# Nanobody swaps against a Flavobacteriaceae glycine cleavage system H protein

The nanobody covered a patch of strands and loops, bordered by helical residues, on the glycine cleavage system H protein from Flavobacteriaceae. This surface offered exposed backbone, hydrophobic side chains and several charged groups. All structures and outcomes described here were computed, and none was measured in an experiment.

Target sequence: MLQVPKNRYYTKDHLWLQKIGIYDFYVGITDFGQKELGTIDLIELTPKKKLLKEGTSWGVVYGINNILNLMTPFDCVILERNEELQKHITYINTAPYKYWFAILSSKIETASLLTYQEYKELTQ

Starting nanobody: QVKLEESGGGLVQAGGSLRLSCAASERSEDSLYDAWFRQAPGAEREFVAVIGWLPGRTYYADSVKGRFTISRDNAKVTVYLQMNNLKREDTAVYFCAVGPSVGFVKDPNDYKYWGQGTQVTVSS

Predicted complex (target, then binder):
């Protein structure tokens, strides 16, 4: 059974976002995303403070079954990367909503992001 | 703008081999993945194989594992699909695609650049 927490926003490219400030979000990959990847063995993230236009890759996740490109659906800045993520890589498979990948800053309105219900419908 | 041209398709008897080529007009810094997809009449486009630039990981659809090999010649800006032990089920139009992929590299909806397709027909 896929986990889709109600207290997050989602993208079509299998990211979850959790608002932590006026413009700031934790971002990670969804339970669907980690299941499609299988066991994750490598994560590469772009340098922090890089300006990203909508549709730009900010990282890559390598699993035994698939590769997921981390794309932003909106213009943003990477404020921070989770530098401890590689040390805890297998925990992403078991607890994807606890292990954020980055902090993004954007003026995006949350109404333009997917709700948990919309994301559940996308991935059922 | 990257333009892709497939070649090497044709008619072949079951058990035979073909080698498809996909020549790119240029390489951009956004050309991170080279993939092959195929589409049989009345079916959706399905994933066949993908090769990444760095690391040079390859992934295959289960239906072609052990029979098909994707490879790349960086000097010629050309990707290949070697198809061995062909079966009637392999009959389709084969398309090359080049990304950045949006989301999963196995998802055809996640590729920006596509070739025109080359027909492969496997007779009994």

Numbering is sequential along each chain, and residues belong to the nanobody unless marked as the target's. At the start, CDR3 paired its backbone with target I67 and N69, CDR2 lay around target Y62, and CDR1 contributed Y33. Each mutant was built from the running best, initially this starting design, and compared with it.

## 1. G103T+K106H+D110K

G103T+K106H+D110K made the modelled interaction much weaker. G103 had formed a backbone-to-backbone hydrogen bond with target N69, K106 had bonded to the backbone of target N65, and D110 had sat near the like-charged target D13. The mutant could not be placed reliably on the target, so any relief of charge repulsion was apparently outweighed.

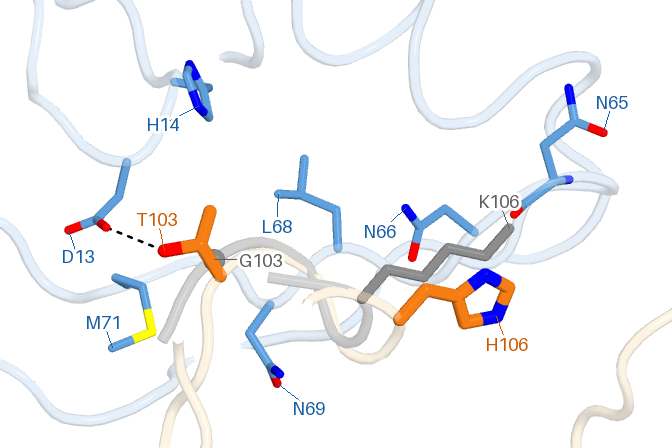
G103T+K106H near target N65, N66 and N69, with old side chains gray, new ones orange and target residues blue. Throughout, dashed lines are the polar contacts of just the one model drawn; the description keeps to bonds found in a majority of the models.

## 2. Y59I+G103K+F104I

Y59I+G103K+F104I brought a large predicted loss. Y59 had hydrogen-bonded to the backbone of target G63 and rested against target N65, N66 and I67. F104 had nestled among target H14, G33, E36, L37, N66 and L68. No dependable binding geometry emerged. Isoleucine lacks tyrosine's hydroxyl, a plausible cost, although either other swap could have been responsible.

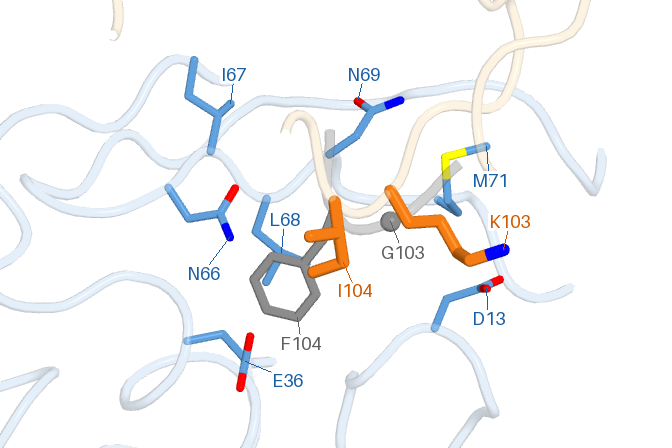
F104I+G103K beside target E36, L68 and N69.

## 3. V105W+K106A

V105W+K106A was predicted to be severely damaging. V105 had both paired its backbone with target I67 and leaned against it, while K106 had engaged target N65 and N66. The mutant's placement was uncertain. Tryptophan may have crowded the paired backbones, and alanine could not supply lysine's side-chain hydrogen bond.

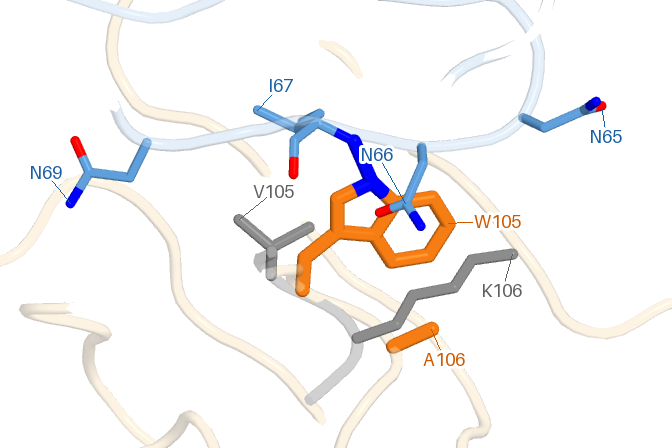
V105W+K106A with target N65, N66 and I67.

## 4. V105R+D110R

V105R+D110R was expected to hurt badly, and it yielded no convincing complex. A long, charged side chain replaced the compact valine against hydrophobic target I67, probably a poor match. Arginine at 110 might have complemented target D13, but its separate effect could not be judged.

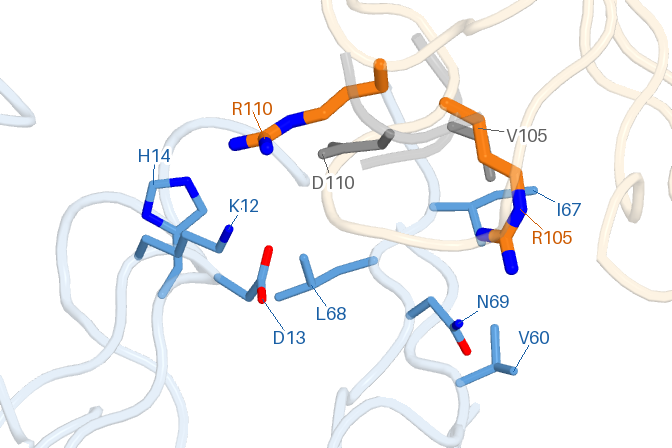
V105R+D110R near target K12, D13 and I67.

## 5. Y33R+L54R+F104W

With Y33R+L54R+F104W, the modelled interaction became far weaker. Y33 had contacted target I67 and hydrogen-bonded to target N69, and the L54 backbone had bonded to target Y62. Tryptophan may have been too bulky for the site beside target H14 and L68, but no trustworthy arrangement remained in which to check this.

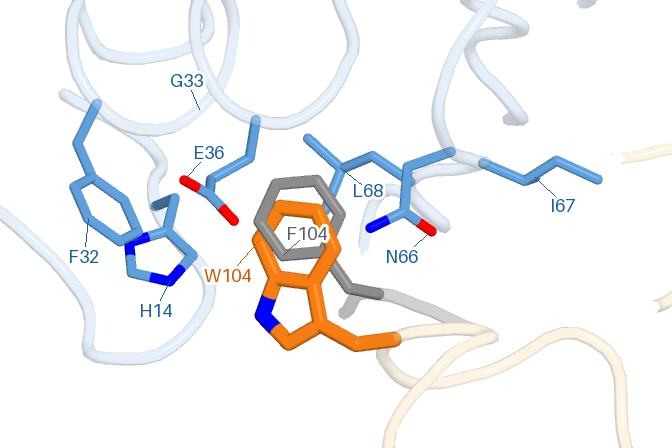
F104W among target H14, E36, N66 and L68.

## 6. Y33P+F104L

Y33P+F104L produced a predicted gain and became the running best. L104 kept contact with target H14, E36, N66 and L68 but no longer reached target G33 or L37. P33 lost the tyrosine's contacts with target I67 and N69, and P55 came away from target Y62. These losses did not explain the gain. Leucine may have fitted its site more comfortably, but neither swap was tested alone.

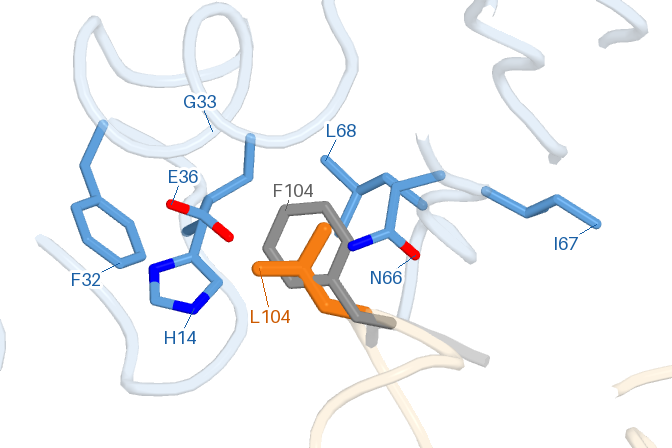
F104L among target H14, E36, N66 and L68.

## 7. P100K+S101G

P100K+S101G was predicted to be advantageous, and both swaps were carried forward. Neither proline nor lysine at 100 touched the target consistently. S101 had by then only grazed target K12, D13, G55 and M71, and G101 brushed the same residues except for target K12. With so little change in contacts, one possible explanation was a freer CDR3 backbone.

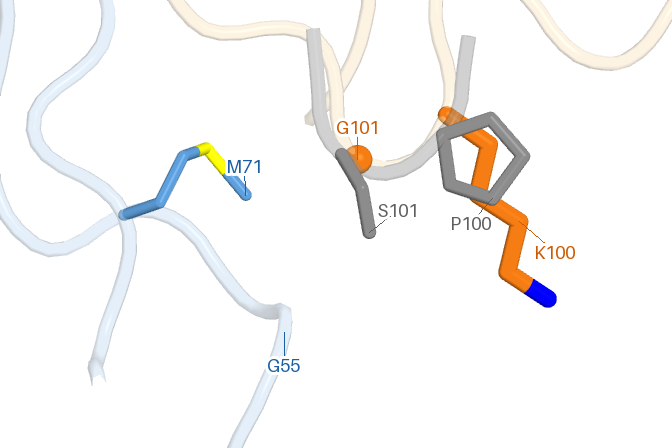
S101G+P100K with target G55 and M71.

## 8. L54V+G103N+K106T

L54V+G103N+K106T weakened the modelled interaction greatly. N103 preserved the pairing with target N69 and added hydrogen bonds to the backbones of target D13 and N69. However, V54 merely rested on target Y62, where L54 had made a backbone hydrogen bond, and T106 bonded to target N66 but lost the lysine's link to target N65. The new polar contacts may not have repaid those losses or the cost of shedding water.

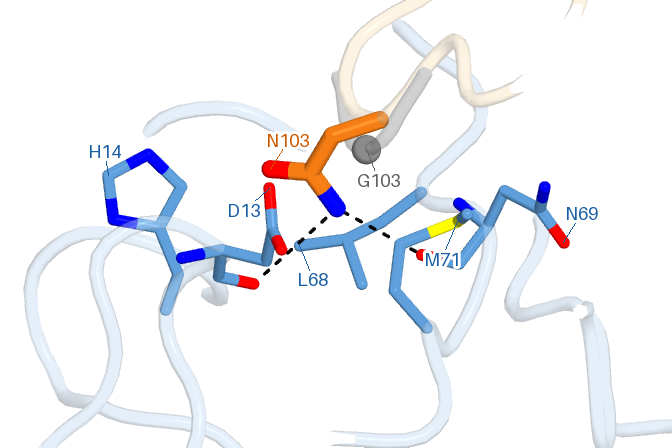
G103N next to target D13, H14 and N69.

## 9. R57Y+G101M+G103H

For R57Y+G101M+G103H, the predicted loss was large. R57 had formed a salt bridge with target D41 and lain against target Y62, and neutral tyrosine could not reproduce that charge pair. Bulky residues also replaced both glycines near the backbone pairing with target N69. Either change could have contributed to the lack of a well-defined complex.

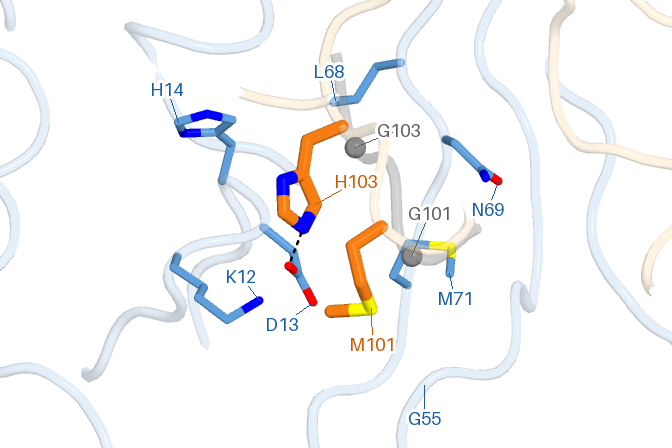
G103H+G101M near target D13, N69 and M71.

## 10. L54A+R57N

L54A+R57N was expected to hurt substantially. Alanine could in principle have kept the backbone bond to target Y62, whereas the short, uncharged asparagine could not keep the salt bridge with target D41. This suggested a role for R57, although the mutant's position on the target was unresolved and the swaps were not separated.

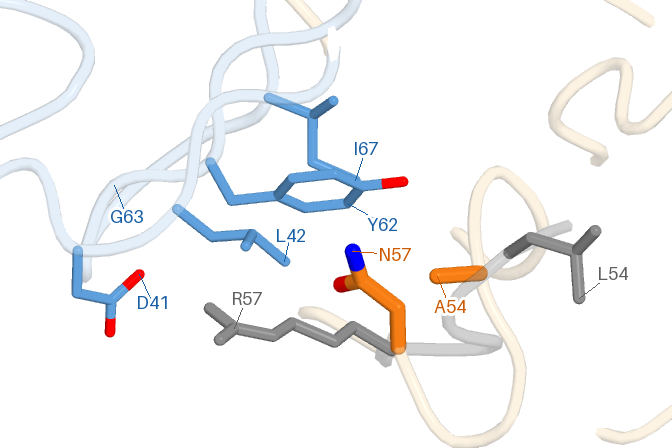
R57N+L54A laid onto the earlier design's pose, beside target D41, L42 and Y62.

## 11. L54P+V102T+L104F

L54P+V102T+L104F was predicted to be highly damaging and left no reliable binding mode. The backbones of L54 and V102 had bonded to target Y62 and N69, respectively. Proline, which restricts the backbone and lacks an amide hydrogen, may have distorted CDR2. Phenylalanine at 104 had been accommodated in the starting design, so its return was not an obvious sole cause.

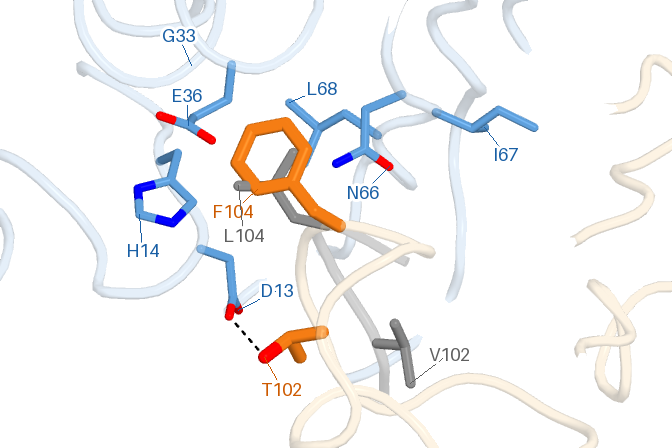
L104F+V102T with target D13, H14, E36 and L68.

## 12. L54T+V102L+K106H

L54T+V102L+K106H gave a steep predicted loss. The swaps altered residues that had hydrogen-bonded to target Y62, N69, N65 and N66, and no new contacts could be assigned with confidence. Histidine may have lacked lysine's reach toward the target N65 backbone, a reading consistent with the earlier replacements at 106.

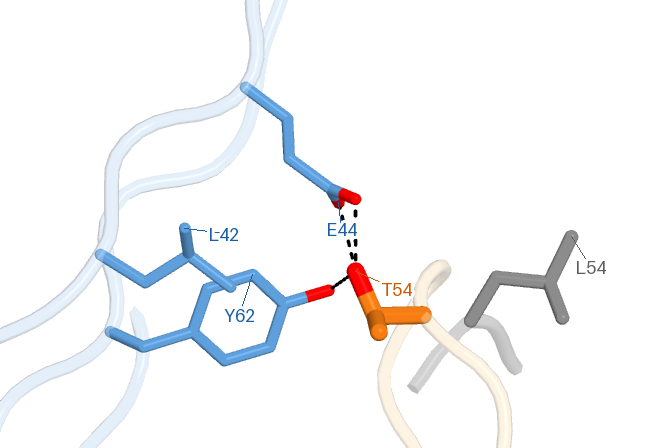
L54T beside target L42, E44 and Y62.

## 13. P33F+L54R+V102G

P33F+L54R+V102G made the modelled interaction stronger and became the running best. F33 settled against target V60, I67 and N69, a largely hydrophobic patch that proline had not engaged. R54 exchanged the backbone bond to target Y62 for packing against target L42 and Y62 and a salt bridge with target E44.

G102 only skimmed the surface, but G101 took over the backbone bond to target N69. L104 also reached target L37, and D110 formed a salt bridge with target K12. L54R had appeared in the much poorer mutant 5, so the accompanying residues evidently mattered.

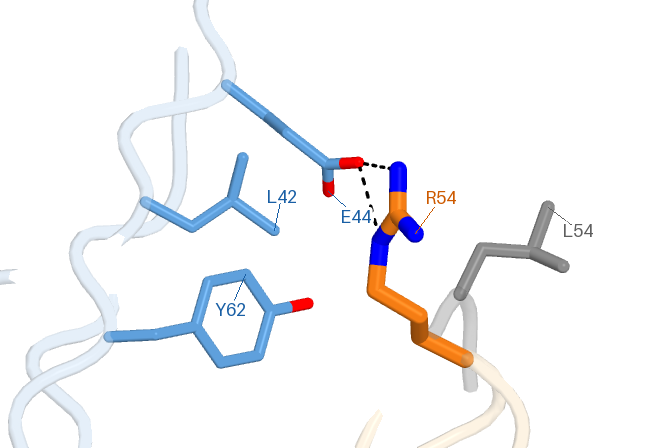
L54R beside target L42, E44 and Y62.

## 14. E29A+P55T+K112N

E29A+P55T+K112N led to a large predicted loss. Positions 29 and 112 had no lasting contact with the target before or after. T55 gained packing and a hydrogen bond with target Y62, while R54 lost its salt bridge with target E44. Removing proline may have loosened CDR2, but the contacts alone did not establish a cause.

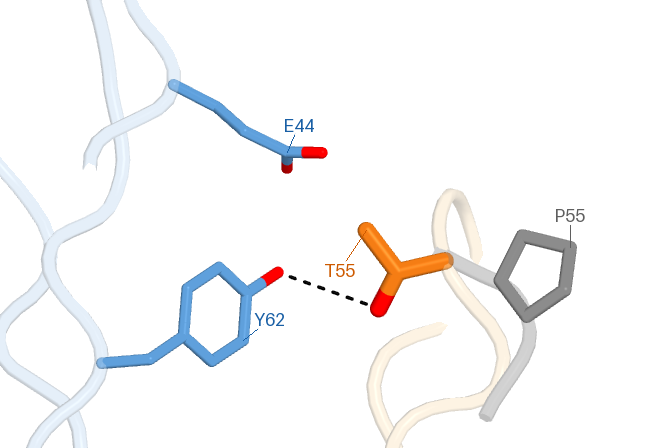
P55T near target E44 and Y62, with the old binder laid onto the new pose.

## 15. G52A+W53L+R54K

G52A+W53L+R54K was expected to help, and the swaps were retained. A52 made slight new contact with target Y62 and I67, and position 53 still had no regular partner. K54 gave up the arginine's packing and its salt bridge with target E44, but restored the backbone bond to target Y62. That salt bridge was therefore dispensable here, and the gain may have reflected a more suitable CDR2 shape.

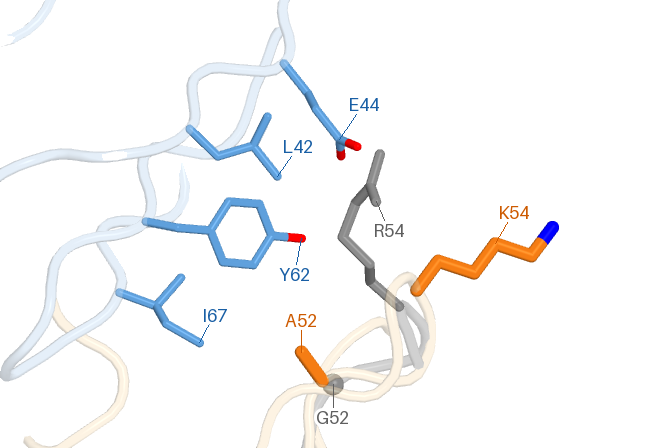
R54K+G52A with target L42, E44, Y62 and I67.

## The final design and what the predictions favored

Mutant 15 was the overall best, with a confidently modelled interface and a large predicted gain over the start. It carried Y33F+G52A+W53L+L54K+P100K+S101G+V102G+F104L.

Final nanobody: QVKLEESGGGLVQAGGSLRLSCAASERSEDSLFDAWFRQAPGAEREFVAVIALKPGRTYYADSVKGRFTISRDNAKVTVYLQMNNLKREDTAVYFCAVGKGGGLVKDPNDYKYWGQGTQVTVSS

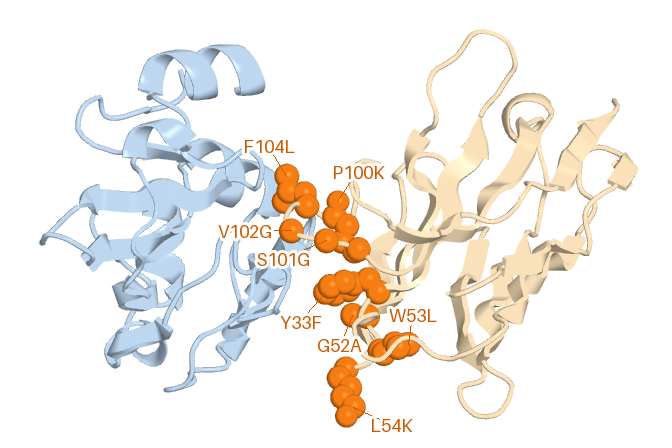
The whole final complex, with the target pale blue, the binder pale orange and side chains that differ from the start as orange spheres.

The predictions favored a glycine-rich CDR3 lying along the target strand, with G103 and V105 pairing backbones with target N69 and I67, and the backbones of K100 and G101 also bonding to target N69. Leucine at 104 suited the site by target H14 and L68, lysine at 106 reached target N65, and aspartate at 110 paired with target K12 despite the nearby target D13. Outside CDR3, the favored features were an aromatic ring at 33 over target V60 and I67, arginine at 57 for target D41, and tyrosine at 59 for the target G63 backbone. Near target Y62, every running best had leucine, arginine or lysine at 54, followed by proline.

The predictions disfavored mutants that added a side chain at 103, enlarged 105, shortened 54, reversed the charge at 110, or replaced R57 or K106. Because swaps always came in groups, these preferences remained inferences. Overall, the target appeared to reward loops shaped to preserve the backbone pairing more than it rewarded extra side-chain hydrogen bonds.